# Editing a minibinder against a Spirochaetales thioredoxin-like protein

The binder covers two neighbouring patches on a thioredoxin-like protein from Spirochaetales. One is a loop that presents a tryptophan. The other is a largely helical stretch where acidic side chains lie among a tyrosine and leucines. The binder, 64 residues long, meets this surface with its first and third helices.

Target sequence: MIRKITEAEARYAMAHGEFAPELRNSAPAVAIILTQSWCPQWRFMKAYLPQVDASLNADEKAGQTHIYYLEYDLEDWYEEFLPFKENTFQNWDVPYVRYYHQGRLTGESNFIADKGFIAALQRS

Starting binder sequence: QNYTLEEIIYFHFMALLNIFFSTGKATEKELDELERYIDEQISEERWKRILKAQLERVRERIRQ

Computed backbone of the complex, before any changes:
């Protein structure tokens, strides 16, 4: 499943220093992609994500994977979210991906190709 | 994907401003000219606001 992060979910993270447990535990494997719409590396990832999502969730016997994204440069709260991402998550690059398994942060990346993205989500 | 001309301009301005921020290598004169071009070329108010917010980050970076 792929969907956009909501404003409420983003504001929770800004207020608490991390995304809510309900989001991080929404599936056994979760990716949260924090990015900006202008970025060519993000647009490359955006092109492969539908096929990766289908591949990761094709086997019903395997745990499900949820993929969340936020193009925070397009939001009315860009000026609040950007300092949070840089100062709290300590990441100045786009895209930035946080990988969670069973609600725990297990990895991070910036730009990553489809095989690397799959590998990060299959690792536990 | 076909982007509108205004979308393409927004992408280029944001990419340039992020390079300026990363390098710290811009002059006040260059930033003033870029601000004028943003005002002339971007009609979407949200994009104009975002571009000006990033431009202000660059100004703060070079004024340190």
């Amino acid at each position: 499943m792929i969907r956009k992060i909501t404003e409420a979910e983003a504001r929770y993270a800004m207020a608490h220093g991390e995304f809510a447990p309900e989001l991080r535990n929404s599936a056994p494997a979760v990716a949260i992609i924090l990015t900006q719409s202008w970025c060519p590396q993000w647009r490359f990832m955006k092109a492969y994500l539908p096929q990766v999502d289908a591949s990761l969730n094709a086997d019903e016997k395997a745990g499900q994977t949820h993929i969340y994204y936020l193009e925070y440069d397009l939001e009315d709260w860009y000026e609040e979210f950007l300092p949070f991402k840089e100062n709290t998550f300590q990441n100045w690059d786009v895209p930035y991906v946080r990988y969670y398994h069973q609600g725990r942060l297990t990895g991070e990346s910036n730009f990553i190709a489809d095989k690397g993205f799959i590998a990060a989500l299959q690792r536990s | 994907q076909n982007y509108t001309l205004e979308e393409i301009i927004y992408f280029h301005f944001m990419a340039l401003l992020n390079i300026f921020f990363s390098t710290g290598k811009a002059t006040e004169k260059e930033l003033d000219e870029l601000e004028r071009y943003i005002d002339e070329q971007i009609s979407e108010e949200r994009w104009k606001r975002i571009l000006k917010a990033q431009l202000e980050r660059v100004r703060e970076r070079i004024r340190q």

Structures and outcomes alike are computed rather than measured, with each effect read from a comparison of predicted interfaces. Every step edits the best design so far and is judged against it.

## Step 1: Met14 and Arg57

The binder gets tryptophan in place of Met14, which rests on target Trp38 from helix 1, and lysine in place of Arg57, which touches target Leu82 and forms a salt bridge with target Glu86 from helix 3. For this pair, the predicted binding verdict is unfavorable, and both edits are dropped.

The variant cannot be placed reliably on the target. Crowding at position 14 or a shorter reach at position 57 could be responsible.

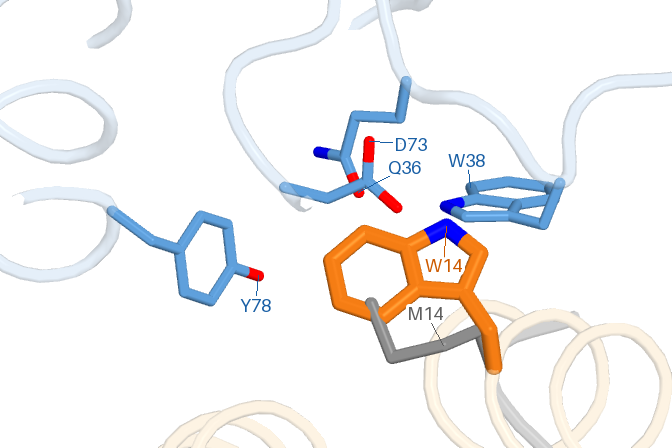
Tryptophan in place of Met14, overlaid on the earlier pose near target Trp38 and Asp73, with the old side chain gray, the new one orange and target residues blue. The close-ups each come from a single predicted structure, whose polar contacts are dashed; the description keeps to bonds found in a majority of the models.

## Step 2: Ala15

Helix 1 takes isoleucine in place of Ala15, whose methyl group touches target Trp38. Relative to the best design so far, the edit is predicted to benefit binding, and it is kept.

Ile15 still meets Trp38, and binder Tyr3 gains contact with target Arg43. The larger hydrophobic side chain probably covers the tryptophan ring more fully.

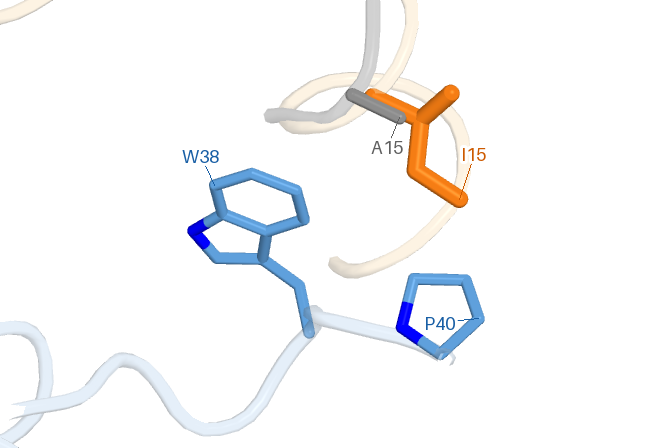
Isoleucine in place of Ala15, with target Trp38 and Pro40.

## Step 3: Ala53

Helix 3 takes isoleucine in place of Ala53, which lies against target Glu79. When this edit is modeled, the complex is stabilized, so it carries forward.

Ile53 reaches target Tyr78 as well as Glu79. The added packing seems to outweigh the loss of a salt bridge from binder Arg49 to target Asp76 and a hydrogen bond from binder Gln54 to Tyr78.

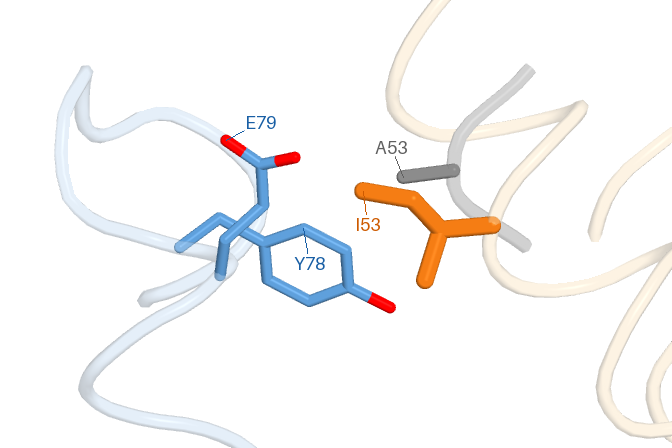
Isoleucine in place of Ala53, with target Tyr78 and Glu79.

## Step 4: Arg49

The edit is lysine in place of Arg49, a helix 3 residue that lies along target Glu79 and pairs with its charge. The expectation is that binding stays about the same, and arginine remains.

Lys49 keeps the salt bridge, which suggests that either positive group serves here.

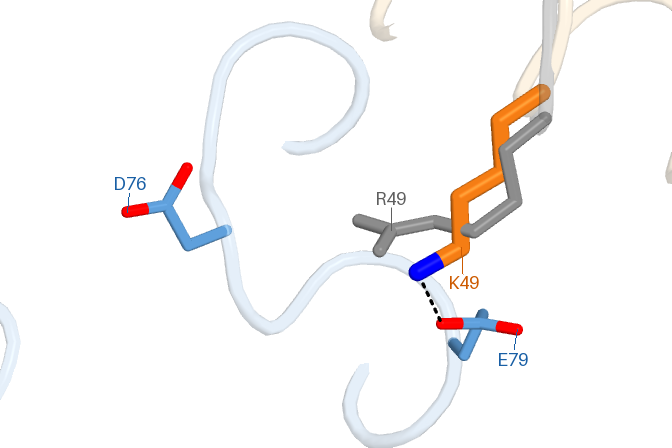
Lysine in place of Arg49, with target Asp76 and Glu79.

## Step 5: Phe11 and Asn18

Helix 1 receives tyrosine in place of Phe11 and glutamine in place of Asn18. Both old residues touch target Trp38, and Phe11 also meets target Ser37. The computed verdict on binding is unfavorable, and neither edit is kept.

Both new residues touch Trp38, but the Ser37 contact goes. Hydrogen bonds appear from binder Tyr3 to target Arg43 and from binder Gln54 to target Tyr78. These mixed changes do not explain the decline or single out either edit.

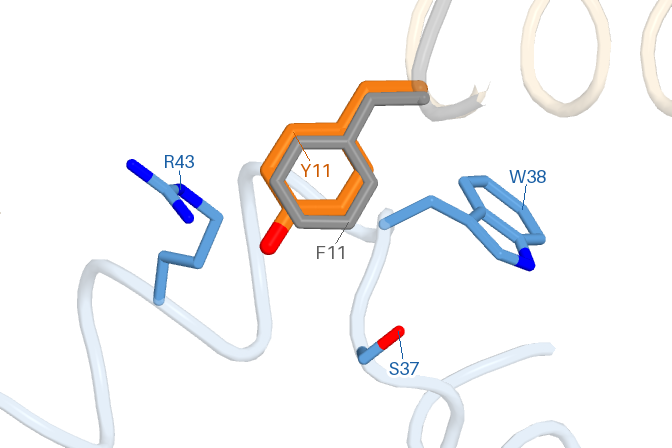
Tyrosine in place of Phe11, with target Ser37, Trp38 and Arg43.

## Step 6: Arg57

This step puts tyrosine in place of Arg57, the helix 3 partner of target Leu82 and Glu86. The edit is predicted to be highly detrimental to binding and is discarded.

No dependable bound arrangement emerges. Arginine offers a flexible hydrocarbon stem to the leucine and a positive tip to the glutamate, a combination that a rigid, neutral ring probably cannot replace.

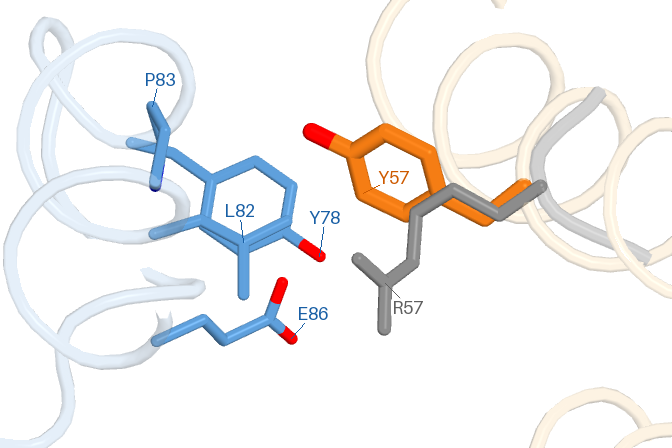
Tyrosine in place of Arg57, overlaid on the earlier pose near target Leu82 and Glu86.

## Step 7: Ser22

Helix 1 takes lysine in place of Ser22, which has no consistent contact with the target. Modeled with this edit, the complex is more stable, and the variant becomes the best design so far.

Lys22 forms a salt bridge with Asp93 in a target loop. Its long, positive side chain apparently spans a gap that serine cannot, extending the interface.

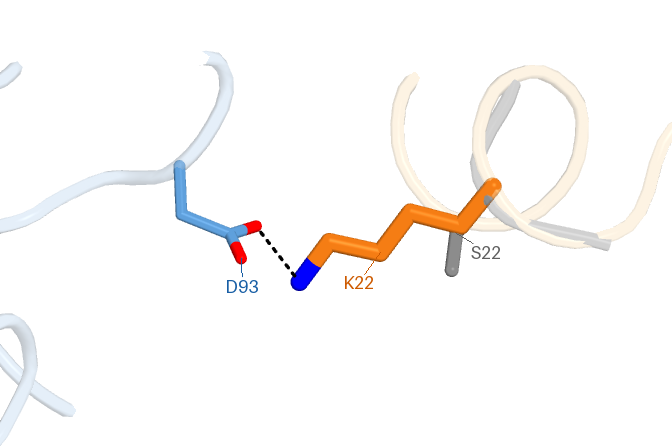
Lysine in place of Ser22, with target Asp93.

## Step 8: Phe11

The edit is aspartate in place of Phe11, whose ring sits against target Ser37 and Trp38. The prediction is that this weakens binding, so phenylalanine stays.

Asp11 touches Trp38 and gains a salt bridge with target Arg43. That pairing may not repay the cost of drawing a short, strongly hydrated carboxylate out of water and against an aromatic ring.

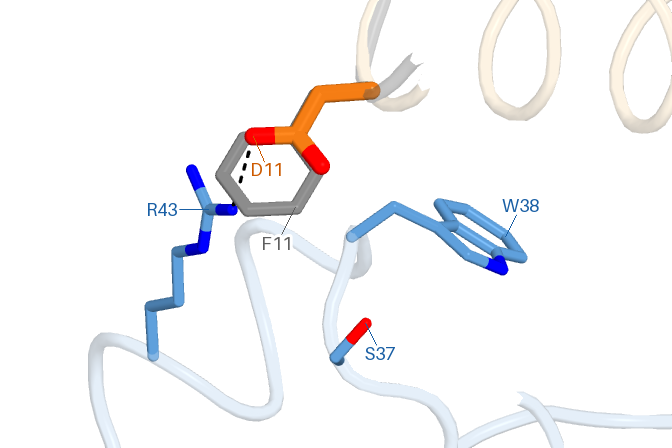
Aspartate in place of Phe11, with target Ser37, Trp38 and Arg43.

## Step 9: Tyr10 and Met14

Helix 1 receives phenylalanine in place of Tyr10, which hydrogen-bonds to target Asp73, and aspartate in place of Met14, which leans on target Trp38. Taken together, the edits get a strongly unfavorable binding prediction and are dropped.

The binder's placement becomes uncertain. Phenylalanine lacks the hydroxyl for the hydrogen bond, and aspartate puts charge into a nonpolar contact. Either or both could account for the result.

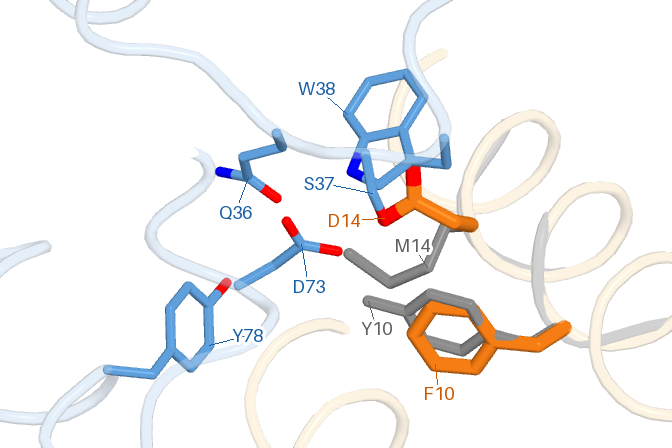
Phenylalanine in place of Tyr10 and aspartate in place of Met14, overlaid on the earlier pose near target Trp38 and Asp73.

## Step 10: Phe11 and Arg49

This step combines tryptophan in place of Phe11, beside target Ser37 and Trp38, with aspartate in place of Arg49, the salt-bridge partner of target Glu79. The pair is expected to be detrimental to binding and is not adopted.

Trp11 lies against target Trp38 and Arg43, while Asp49 makes no lasting contact. Repulsion between Asp49 and the target's acidic patch is plausible, although the bulkier ring may also contribute.

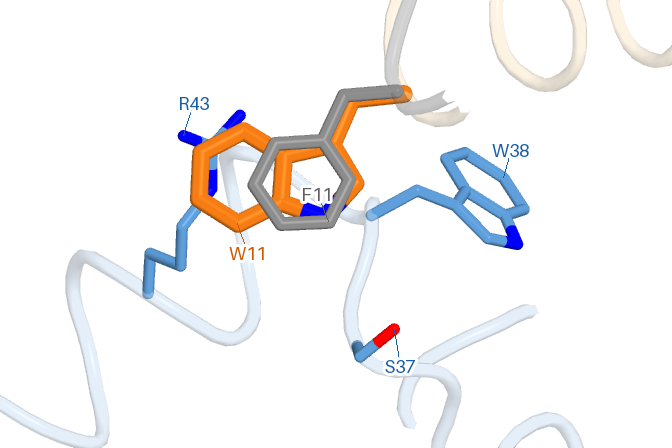
Tryptophan in place of Phe11, with target Ser37, Trp38 and Arg43.

## Step 11: Arg46

Helix 3 takes glycine in place of Arg46, which hydrogen-bonds to the backbone of target Leu74. The modeled complex is destabilized, and the edit is set aside.

Gly46 does not engage the target. The lost bond may matter, but glycine also tends to loosen helices, so the cost could lie within the binder itself.

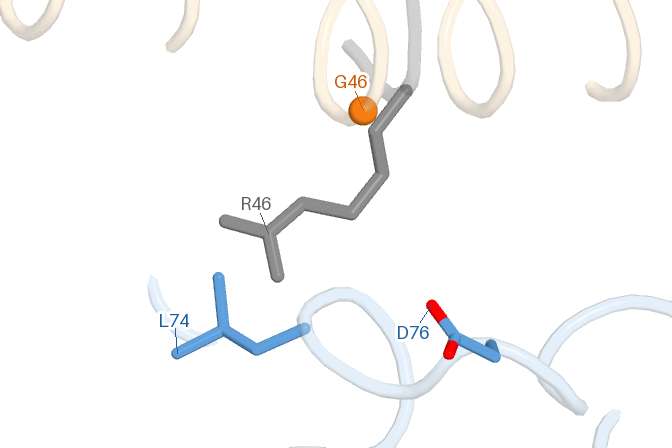
Glycine in place of Arg46, with target Leu74 and Asp76.

## Step 12: Lys22 and Arg57

The edits are alanine in place of Lys22, which pairs with target Asp93, and tyrosine in place of Arg57, which meets target Leu82 and Glu86. The expectation is that they weaken binding greatly, and neither is kept.

The bound position is unresolved. Both edits remove a salt-bridging charge, but Tyr57 alone causes a large predicted loss in step 6, so the share due to Ala22 is unknown.

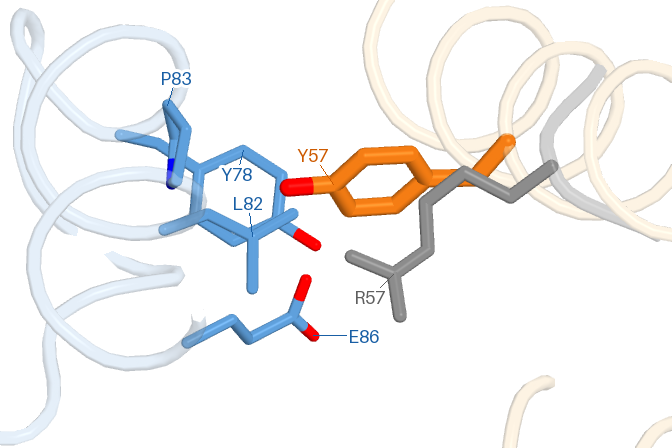
Tyrosine in place of Arg57, overlaid on the earlier pose near target Tyr78, Leu82, Pro83 and Glu86.

## Step 13: Arg57

Here the binder has tryptophan in place of Arg57, again changing the residue that contacts target Leu82 and Glu86. The computed binding verdict is strongly unfavorable, and arginine stays.

The prediction gives no trustworthy placement. As with tyrosine, a bulky ring with no positive charge appears poorly matched to this site.

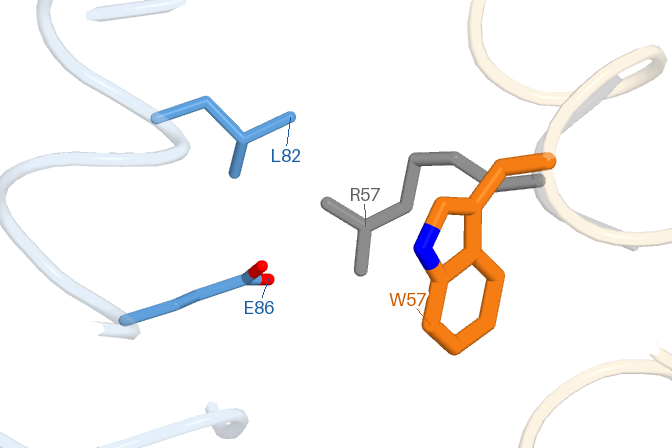
Tryptophan in place of Arg57, overlaid on the earlier pose near target Leu82 and Glu86.

## Step 14: Ile15

Helix 1 takes glutamate in place of Ile15, which by now touches target Pro40 as well as Trp38. Compared with the best design so far, this is predicted to harm binding, and isoleucine is retained.

Glu15 touches the same residues, so the contacts alone do not explain the result. The nonpolar rings of tryptophan and proline probably suit a hydrocarbon neighbour better than a charged one.

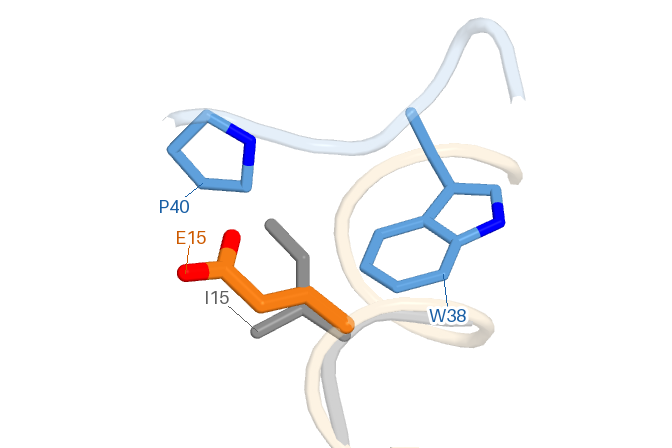
Glutamate in place of Ile15, with target Trp38 and Pro40.

## Step 15: Phe11

The edit is lysine in place of Phe11, which contacts target Ser37 and Trp38. When it is modeled, the complex is about as stable as before, and phenylalanine remains.

Lys11 keeps only the Trp38 contact, while binder Tyr10 settles against Trp38 and binder Trp47 against target Leu74. These additions may compensate, and lysine's long hydrocarbon stem may stand in for the ring in a way aspartate cannot.

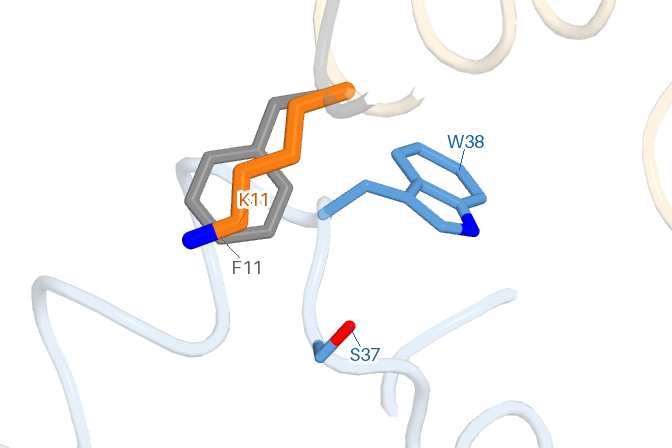
Lysine in place of Phe11, with target Ser37 and Trp38.

## Step 16: Arg49

Helix 3 takes valine in place of Arg49, which is salt-bridged to target Glu79. The prediction is that binding weakens, so the edit is dropped.

Val49 has no regular partner on the target. It is presumably too short to reach Glu79, and it has no polar group to offer.

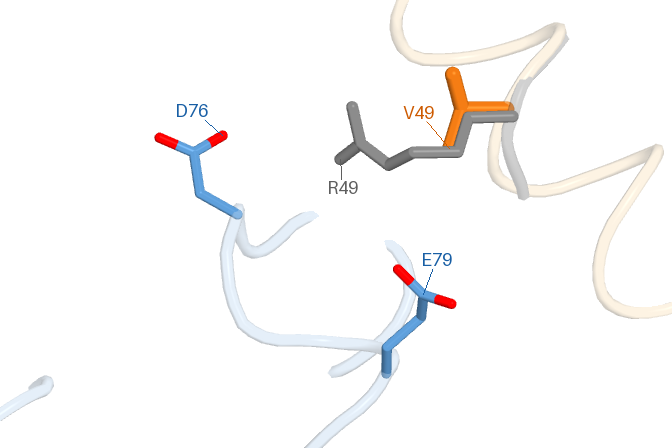
Valine in place of Arg49, with target Asp76 and Glu79.

## Step 17: Arg49

This step puts histidine in place of Arg49, at the same salt bridge to target Glu79. Here the predicted binding verdict is neutral, and the design keeps arginine.

His49 hydrogen-bonds to Glu79, and binder Arg46 gains contact with target Glu75. Alongside the lysine, aspartate and valine variants, this suggests that position 49 needs a polar link to Glu79, though not necessarily a full positive charge.

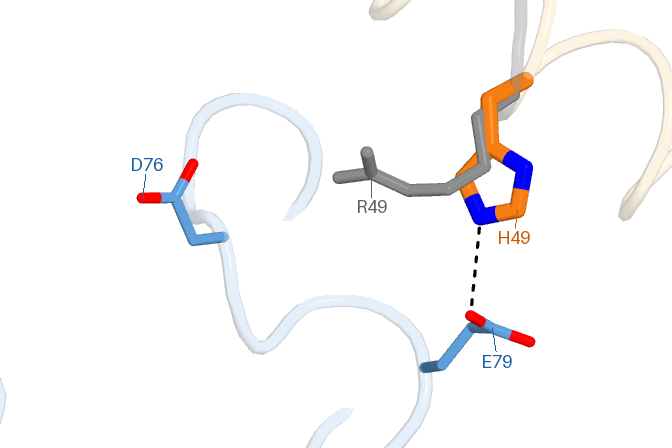
Histidine in place of Arg49, with target Asp76 and Glu79.

## Step 18: Arg46 and Ile50

Helix 3 receives lysine in place of Arg46, which bonds to the backbone of target Leu74, and valine in place of Ile50, which rests on target Tyr78. The pair is expected to benefit binding, and both edits are kept.

Lys46 has no persistent target contact. Val50 touches target Asp73 as well as Tyr78, and binder Tyr10 gains contact with target Trp38. The smaller valine may let the binder sit closer, but neither edit can be credited alone. The Leu74 bond looks dispensable here, which fits helix loosening as the explanation for glycine in step 11.

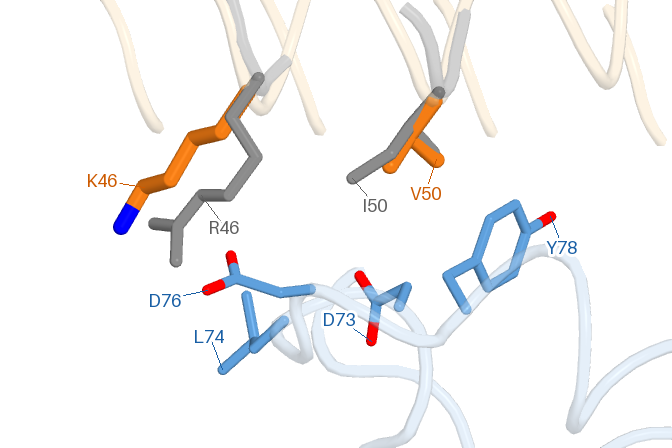
Lysine in place of Arg46 and valine in place of Ile50, with target Asp73, Leu74, Asp76 and Tyr78.

## The best design overall

The design from step 18 is the overall best. It carries Ile15, Lys22, Lys46, Val50 and Ile53, has a confidently modeled interface, and is predicted to bind far better than the starting design.

Final binder sequence: QNYTLEEIIYFHFMILLNIFFKTGKATEKELDELERYIDEQISEEKWKRVLKIQLERVRERIRQ

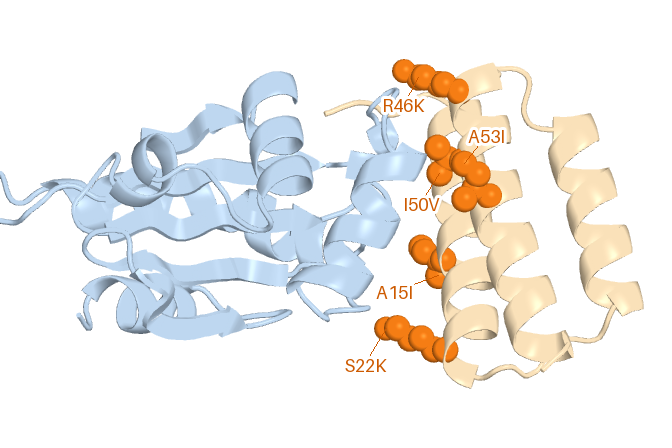
The whole final complex, with the target pale blue, the binder pale orange and the side chains that differ from the start as orange spheres.

## What this target wants from a binder

The predictions favor a mostly nonpolar cover for target Trp38, supplied by binder Tyr10, Phe11, Met14, Ile15 and Asn18, with Tyr10 also hydrogen-bonding to target Asp73. Isoleucine does better than alanine at position 15, and position 11 tolerates lysine. On helix 3, they favor branched hydrophobic side chains against target Tyr78, with clearer evidence for binder Ile53 than for Val50.

Around this packing, they favor partners for the target's acids: binder Lys22 for Asp93, binder Arg57 for Glu86, and arginine, lysine or histidine at binder position 49 for Glu79.

They argue against acidic residues at binder positions 11 and 15, glycine at 46, valine at 49 and especially aromatic rings at 57. Edits at positions 10, 14 and 18, like aspartate at 49 and lysine at 57, appear only in pairs that fare worse, so they call for caution although their individual effects are unknown.